# Side-chain swaps in a minibinder against a DUF6950 domain-containing protein

A tryptophan on a short loop between two strands marks this site on the target, a DUF6950 domain-containing protein. Both helices of a 65-residue minibinder touch it, while the binder's N-terminal segment runs alongside a target strand. All structures and binding changes described here are computed predictions, not laboratory measurements.

Target sequence: MADPDWSHHCGDLWRAHVLAATGRDICDIVGPSPRRARDWVAMMRRLGVRDMAGVIAAVHGLAIDTRRARRGDIVQIGWAIGVCRGELAEFYGGVMVPAKRTERAWQLQTLLHILPFRSNNSLPALH

Starting binder sequence: MIVIDEEDLEVFERAYREYLELAREWARRHGERGEDLEREVRGIMLHFIPDYFLPILAEARRRRA

Computed backbone of the complex, before any changes:
């Protein structure tokens, strides 16, 4: 059985959008972009979160009411991550969904100044 | 650009449930259990749109043409 092709994910849109809009790379906050499912597991464990909403909140803080989302805010439907464009929200591949159907939102401009992604030295002292 | 109407949202919701079951099967086959199973499933679901939904949406729309 062939494994799925996981070279692309909806996080790619989120990362590109935040970088373009703010100059900040979310991977500096949450860690390297995952390439496989277990990379997501490692990220969630490292951040102490259980799902993608938790990962987004580690960057953008507490979710807001989706009716208050503005152009550029981050939105979610199911597990999919998108960007509010007004009356429509954009998801991976140019999939446009009515913004009112999104289930969670976060303010784009809230970028938590939490400790940077902790990139362990490849040769740390043992203990 | 693909603007999703109500019929397309029904396709989305059905495909989403199907992919969730596939994701669980993949994770179980790789021996994941408990919390790690759920985390792996959640990670797999982030690939739903490119991996599963877009081909299904294209097929559904082709049947209408």
């Amino acid at each position: 059985m062939a494994d799925p092709d996981w070279s692309h994910h909806c996080g790619d849109l989120w990362r590109a959008h935040v970088l373009a809009a703010t100059g900040r790379d979310i991977c500096d906050i949450v860690g390297p972009s995952p390439r496989r499912a277990r990379d997501w597991v490692a990220m969630m464990r490292r951040l102490g979160v259980r799902d993608m909403a938790g990962v987004i909140a580690a960057v953008h803080g507490l979710a807001i009411d989706t009716r208050r989302a503005r152009r550029g805010d981050i939105v979610q439907i199911g597990w999919a991550i998108g960007v509010c464009r007004g009356e429509l929200a954009e998801f991976y591949g140019g999939v446009m969904v009515p913004a009112k159907r999104t289930e969670r939102a976060w303010q784009l401009q809230t970028l938590l100044h939490i400790l940077p992604f902790r990139s362990n030295n490849s040769l740390p002292a043992l203990h | 650009m693909i603007v999703i109407d109500e019929e397309d949202l029904e396709v989305f919701e059905r495909a989403y449930r199907e992919y969730l079951e596939l994701a669980r099967e993949w994770a179980r086959r790789h021996g994941e259990r408990g919390e790690d199973l759920e985390r792996e499933v959640r990670g797999i679901m982030l690939h739903f749109i490119p991996d599963y939904f877009l081909p299904i949406l294209a097929e559904a729309r082709r049947r209408r043409a």

Each trial applies one or more swaps to the parent sequence, meaning the best design up to that point.

## The N-terminal segment

In trial 1, I4L is predicted to hold the target more tightly, and it enters the parent sequence. Both residues form a backbone hydrogen bond with target M96 and lie against target V95 and V97. Leucine gives up packing against M96, while binder L9 gains contact with V97. Moving the side-chain branch one carbon outward may let the binder settle better on this hydrophobic strand.

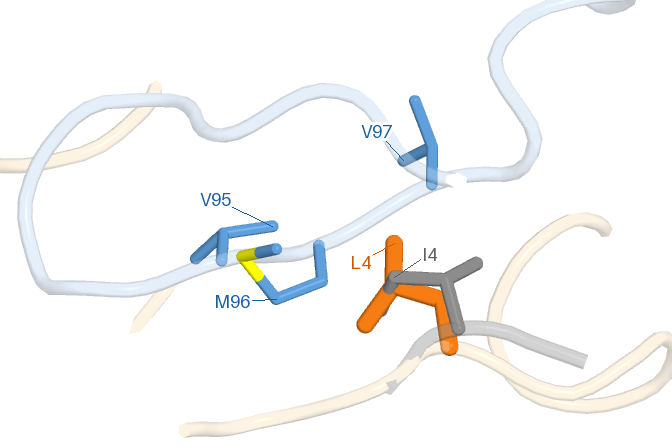
The I4L swap beside target V95, M96 and V97, with the old side chain in gray, the new one in orange and target residues in blue. In every panel, a dashed line is a polar contact in that particular model; the description keeps to bonds found in a majority of the models.

## The helices against the target's loops

In trial 2, the computed affinity of the H47M variant is on par with the parent sequence, which stays unchanged. H47, in binder helix 2, rests against target W6 and H9 and hydrogen-bonds to target W40 and the H8 backbone. Methionine loses those bonds but extends the packing to target P4 and D5. Either the changes offset each other or the bonds contribute little.

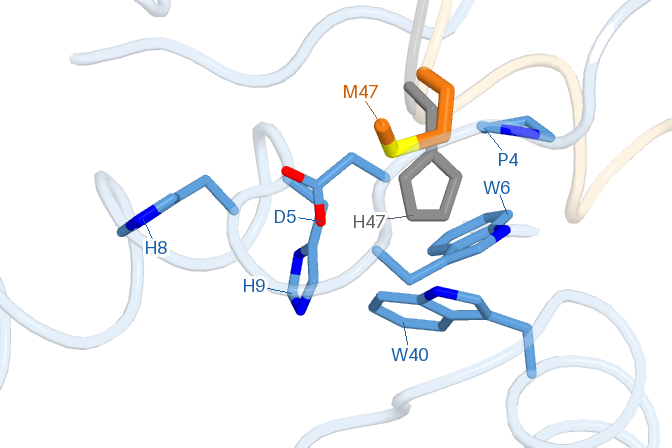
The H47M swap among target P4, D5, W6, H8, H9 and W40.

Relative to the parent sequence, Y16Q in trial 3 makes the predicted interaction far stronger, and it is carried forward. The tyrosine, in helix 1, lies against target G78 and W79. Glutamine keeps contact with W79 and hydrogen-bonds to its backbone, while binder D36 and R39 gain packing against target V41 and R50, respectively. A slim, flexible amide plausibly suits the exposed backbone of this loop better than a bulky ring.

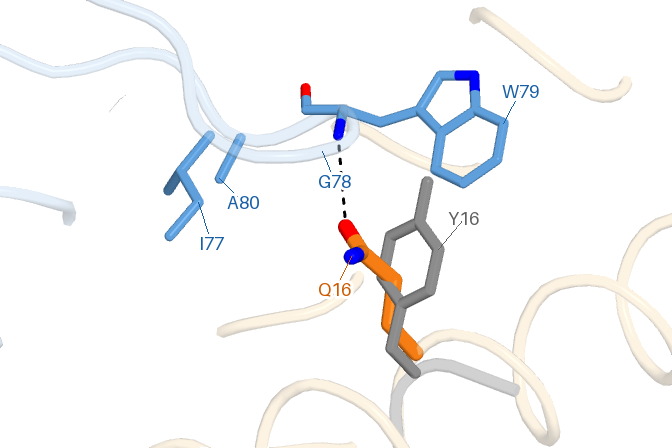
The Y16Q swap beside target I77, G78, W79 and A80.

With Y19M, in trial 4, the target is expected to be held more weakly, so Y19 stays. This helix 1 tyrosine leans on target M1, whereas methionine finds no lasting partner. Binder Q16 also loses its packing against target W79, and binder W26 its hydrogen bond to target D3. The ring may help position helix 1 as a whole.

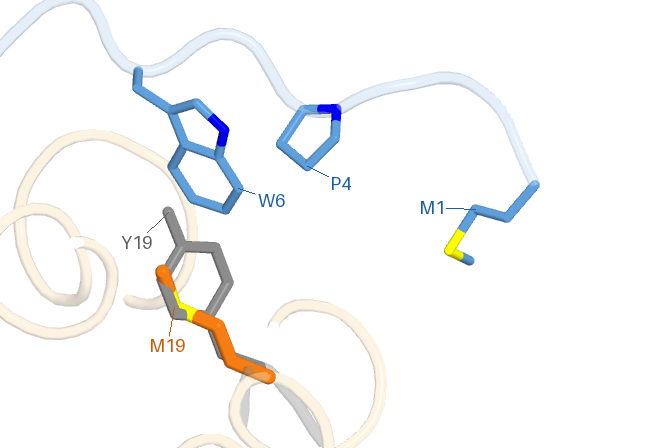
The Y19M swap near target M1, P4 and W6.

In trial 5, the modelled affinity of the H47D variant declines, and the swap is dropped. Aspartate touches and hydrogen-bonds to target W6 but loses the histidine's contacts with target H8, H9 and W40. Since methionine also gives up the histidine's hydrogen bonds without penalty, the likelier cost is a negative charge partly shielded from water by nearby rings.

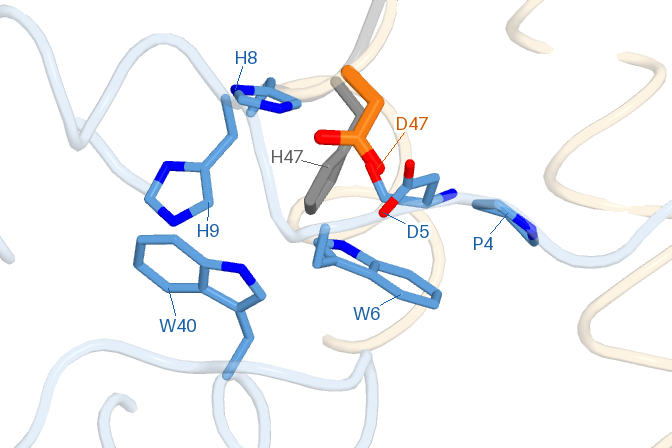
The H47D swap among target P4, D5, W6, H8, H9 and W40.

Compared with the parent sequence, E40A+R42S in trial 6 strengthens the predicted interaction, and both helix 2 swaps are kept. E40 rests on target A37 and V41, which alanine only grazes. R42 contacts target D51 and W79 and hydrogen-bonds to the backbone of target R50, but also brings its positive charge close to that arginine. Serine keeps the D51 contact and bonds to the backbone of target M52 instead. Relief of charge repulsion is a reasonable explanation, though neither swap is tested alone.

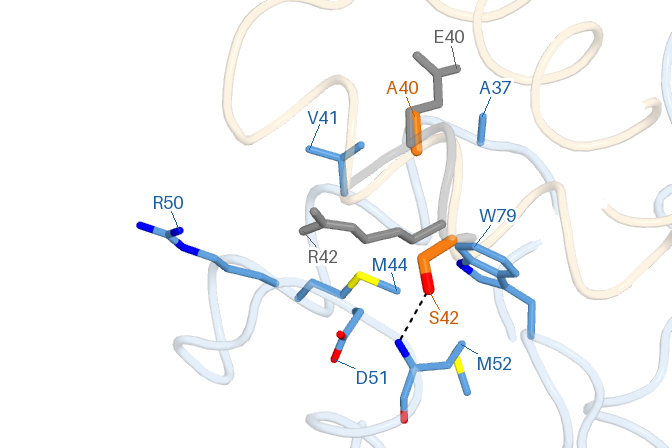
The E40A+R42S swaps with target A37, V41, M44, R50, D51, M52 and W79.

## The target's strands and adjoining loops

Should L9D be adopted, as tested in trial 7, the target is predicted to be held more weakly, so L9 stays. This helix 1 leucine lies across target V97 and R101. Aspartate forms a salt bridge with R101 but leaves V97, and binder E6 loses its own bridge to R101. The swap appears to sacrifice hydrophobic packing merely to exchange one ion pair for another.

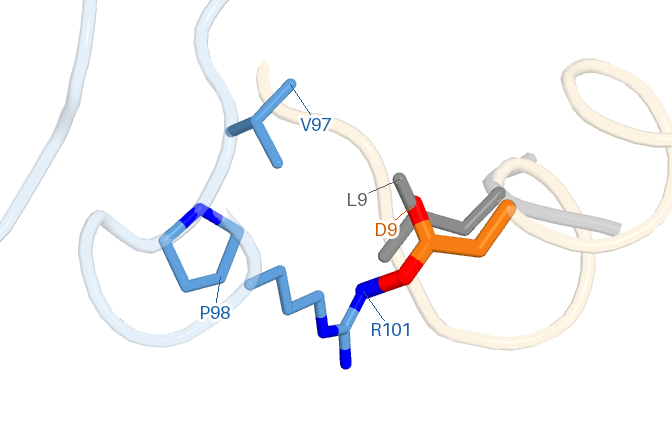
The L9D swap beside target V97, P98 and R101.

In trial 8, the computed affinity of the I2T variant roughly matches the parent sequence, and I2 is retained. Both residues form backbone hydrogen bonds with target G94 and M96. Such pairing needs no particular side chain, and threonine shares isoleucine's beta branching, which may explain the tolerance.

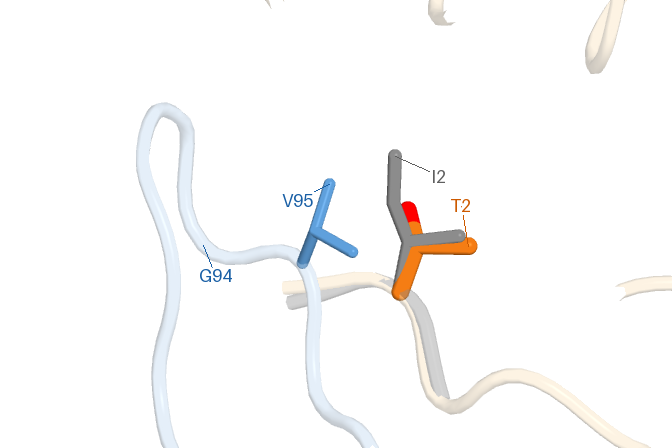
The I2T swap beside target G94 and V95.

Relative to the parent sequence, F12I+L20W in trial 9 makes the predicted interaction neither stronger nor weaker, and the pair is set aside. In helix 1, isoleucine loses the contact that F12 makes with target I77, while tryptophan lies against target W79 as L20 does. Binder Q16 gains a hydrogen bond to the I77 backbone, and binder E13 loses a salt bridge to target R101. The swaps could each be neutral or could cancel out.

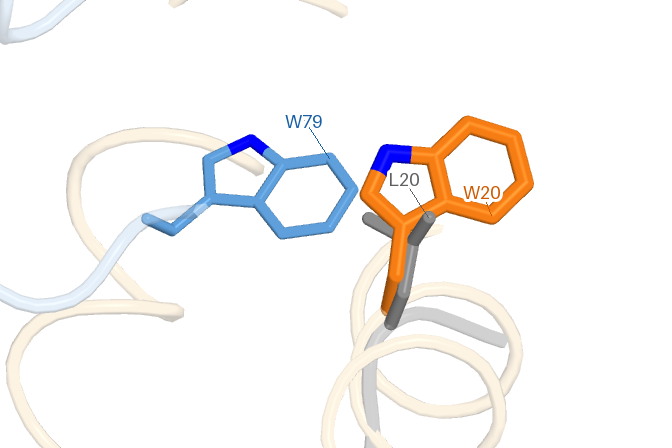
The L20W swap beside target W79.

## Helix 2 around target C10

With H47G, in trial 10, the target is expected to be held about as tightly, and the parent sequence stands. The histidine touches target P4, W6 and H9 and bonds to the backbones of target D5 and H8, whereas glycine only brushes H8 and H9. The lost contacts do not account for so little change. Together with the methionine and aspartate variants, this suggests that an unsuitable side chain here costs more than having none.

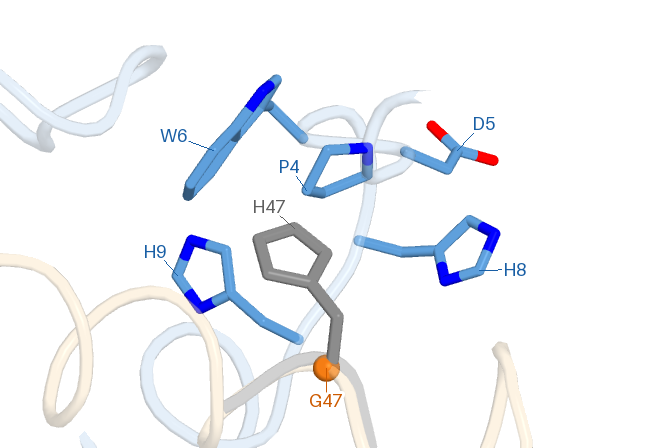
The H47G swap among target P4, D5, W6, H8 and H9.

In trial 11, the modelled affinity of the L46M variant is level with the parent sequence, so L46 remains. Leucine sits among target H9, W40, M52 and I81 and forms a backbone hydrogen bond with target C10. Methionine preserves that bond and most of the packing, exchanging H9 for C10, as befits a nonpolar side chain of similar size.

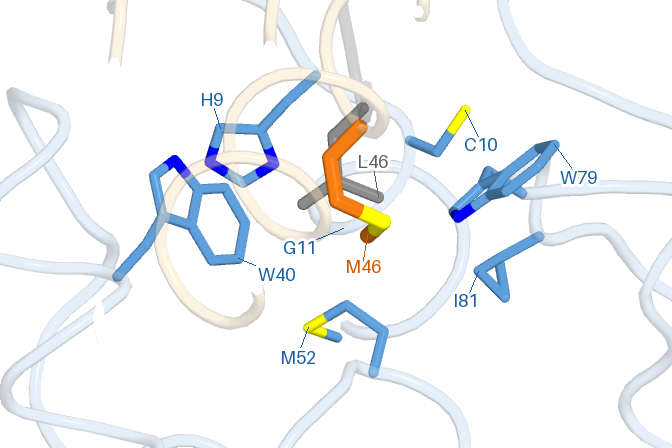
The L46M swap among target H9, C10, W40, M52, W79 and I81.

Against the parent sequence, L9Y+L46H in trial 12 weakens the predicted interaction, and neither swap is kept. Tyrosine retains the leucine's contacts with target V97 and R101 and adds target I77, but binder E13 loses its bridge to R101. Histidine keeps the bond to target C10, sits among target W40, M52 and I81, and adds a bond to the target W79 backbone. Crowding at position 9 or burial of a polar ring at 46 could be responsible, and the trial cannot separate them.

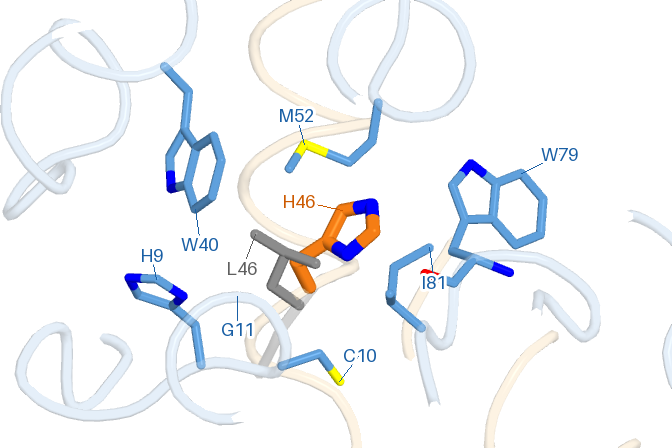
The L46H swap among target H9, C10, W40, M52, W79 and I81.

With S42L+I49W, in trial 13, the binder is predicted to hold the target more weakly, and the pair is dropped. Leucine adds contacts with target M44 and W79 but loses the serine's bond to target M52. Tryptophan keeps the isoleucine's target partners C10, F91 and Y92, adds A80 and V95, and bonds to the Y92 backbone. Meanwhile, binder I2 loses its backbone bond to target G94, and binder L9 leaves target V97. Extra bulk at either position may displace neighboring parts of the interface.

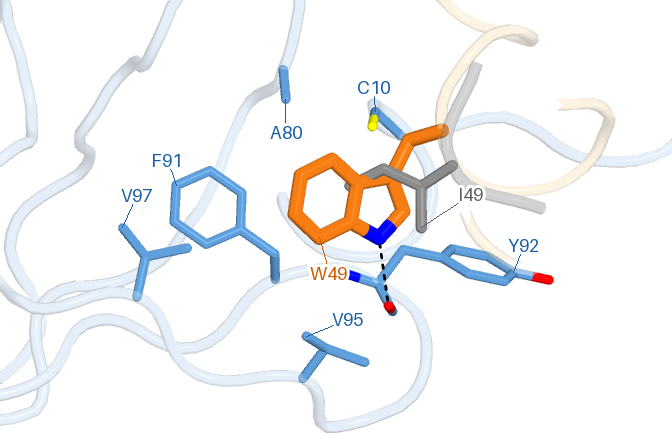
The I49W swap among target C10, A80, F91, Y92, V95 and V97.

## Around the N-termini of both chains

In trial 14, the computed affinity of the A23Q variant is about that of the parent sequence, which keeps A23. This helix 1 alanine only skims target M1, and glutamine makes no persistent contact. Binder Y19 and W26 also lose touch with target M1, suggesting that this contact alone does not explain the cost of Y19M.

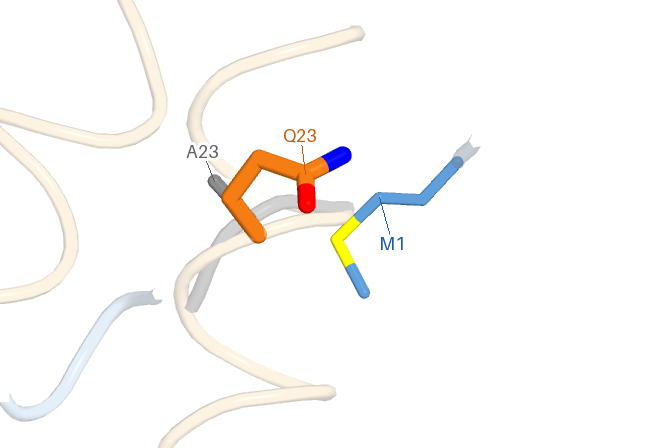
The A23Q swap near target M1.

Relative to the parent sequence, L46G+H47M in trial 15 leaves the predicted interaction about as strong, and it is not adopted. Glycine loses all of the leucine's packing but keeps the backbone bond to target C10. Methionine again lies against target P4, D5, W6 and H9 without the histidine's hydrogen bonds. The contacts do not explain why removing the leucine is tolerated, although the backbone bond, shared by every variant at 46, may matter more than the side chain.

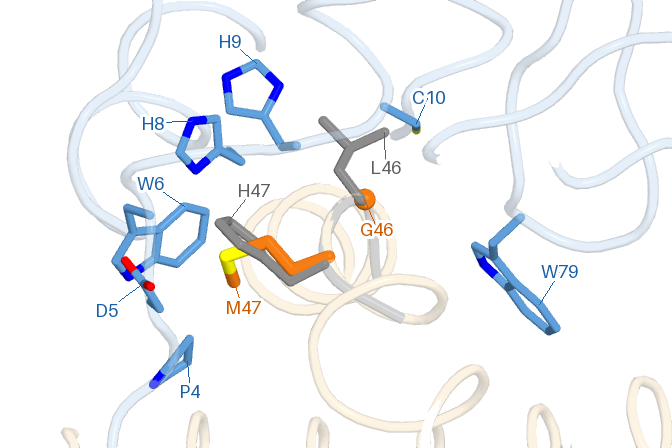
The L46G+H47M swaps with target P4, D5, W6, H8, H9, C10 and W79.

With M1L in the binder, in trial 16, the target is expected to be held about equally tightly, and the parent sequence is unchanged. Methionine rests on target M96, and leucine touches both M96 and target G94. At a probably mobile chain end, either nonpolar residue seems to serve.

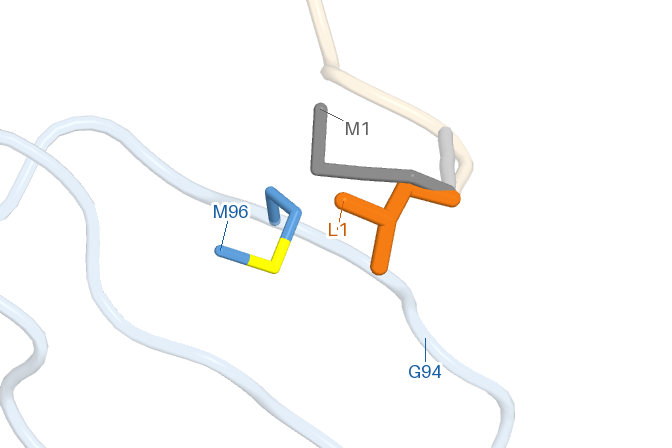
The binder's M1L swap beside target G94 and M96.

## The interface as a whole

The best design is I4L+Y16Q+E40A+R42S. Its interface is modelled with confidence, and its predicted binding is far better than that of the starting design.

Final binder sequence: MIVLDEEDLEVFERAQREYLELAREWARRHGERGEDLERAVSGIMLHFIPDYFLPILAEARRRRA

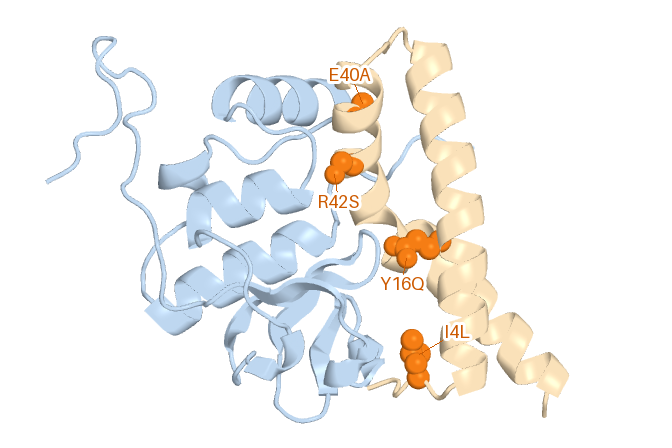
The whole final complex, with the target in pale blue, the binder in pale orange and side chains that differ from the start as orange spheres.

The predictions favor a binder whose N-terminal backbone pairs with target G94 and M96, with leucines at binder positions 4 and 9 covering target V97. In helix 1, they favor glutamine at 16, which bonds to the target W79 backbone and gives the largest gain, and tyrosine over methionine at 19. In helix 2, they favor the small pair of alanine at 40 and serine at 42, which removes a positive charge from beside target R50. Binder position 46 supplies a backbone bond to target C10, and binder I49 meets target F91 and Y92. Binder positions 1, 2 and 23 tolerate the swaps tried, as do 46 and 47 for methionine or glycine.

The predictions disfavor aspartate at binder positions 9 and 47, as well as the bulkier pairs L9Y+L46H and S42L+I49W. On this target, a new salt bridge or a larger side chain is best judged by what the rest of the modelled interface gives up to accommodate it.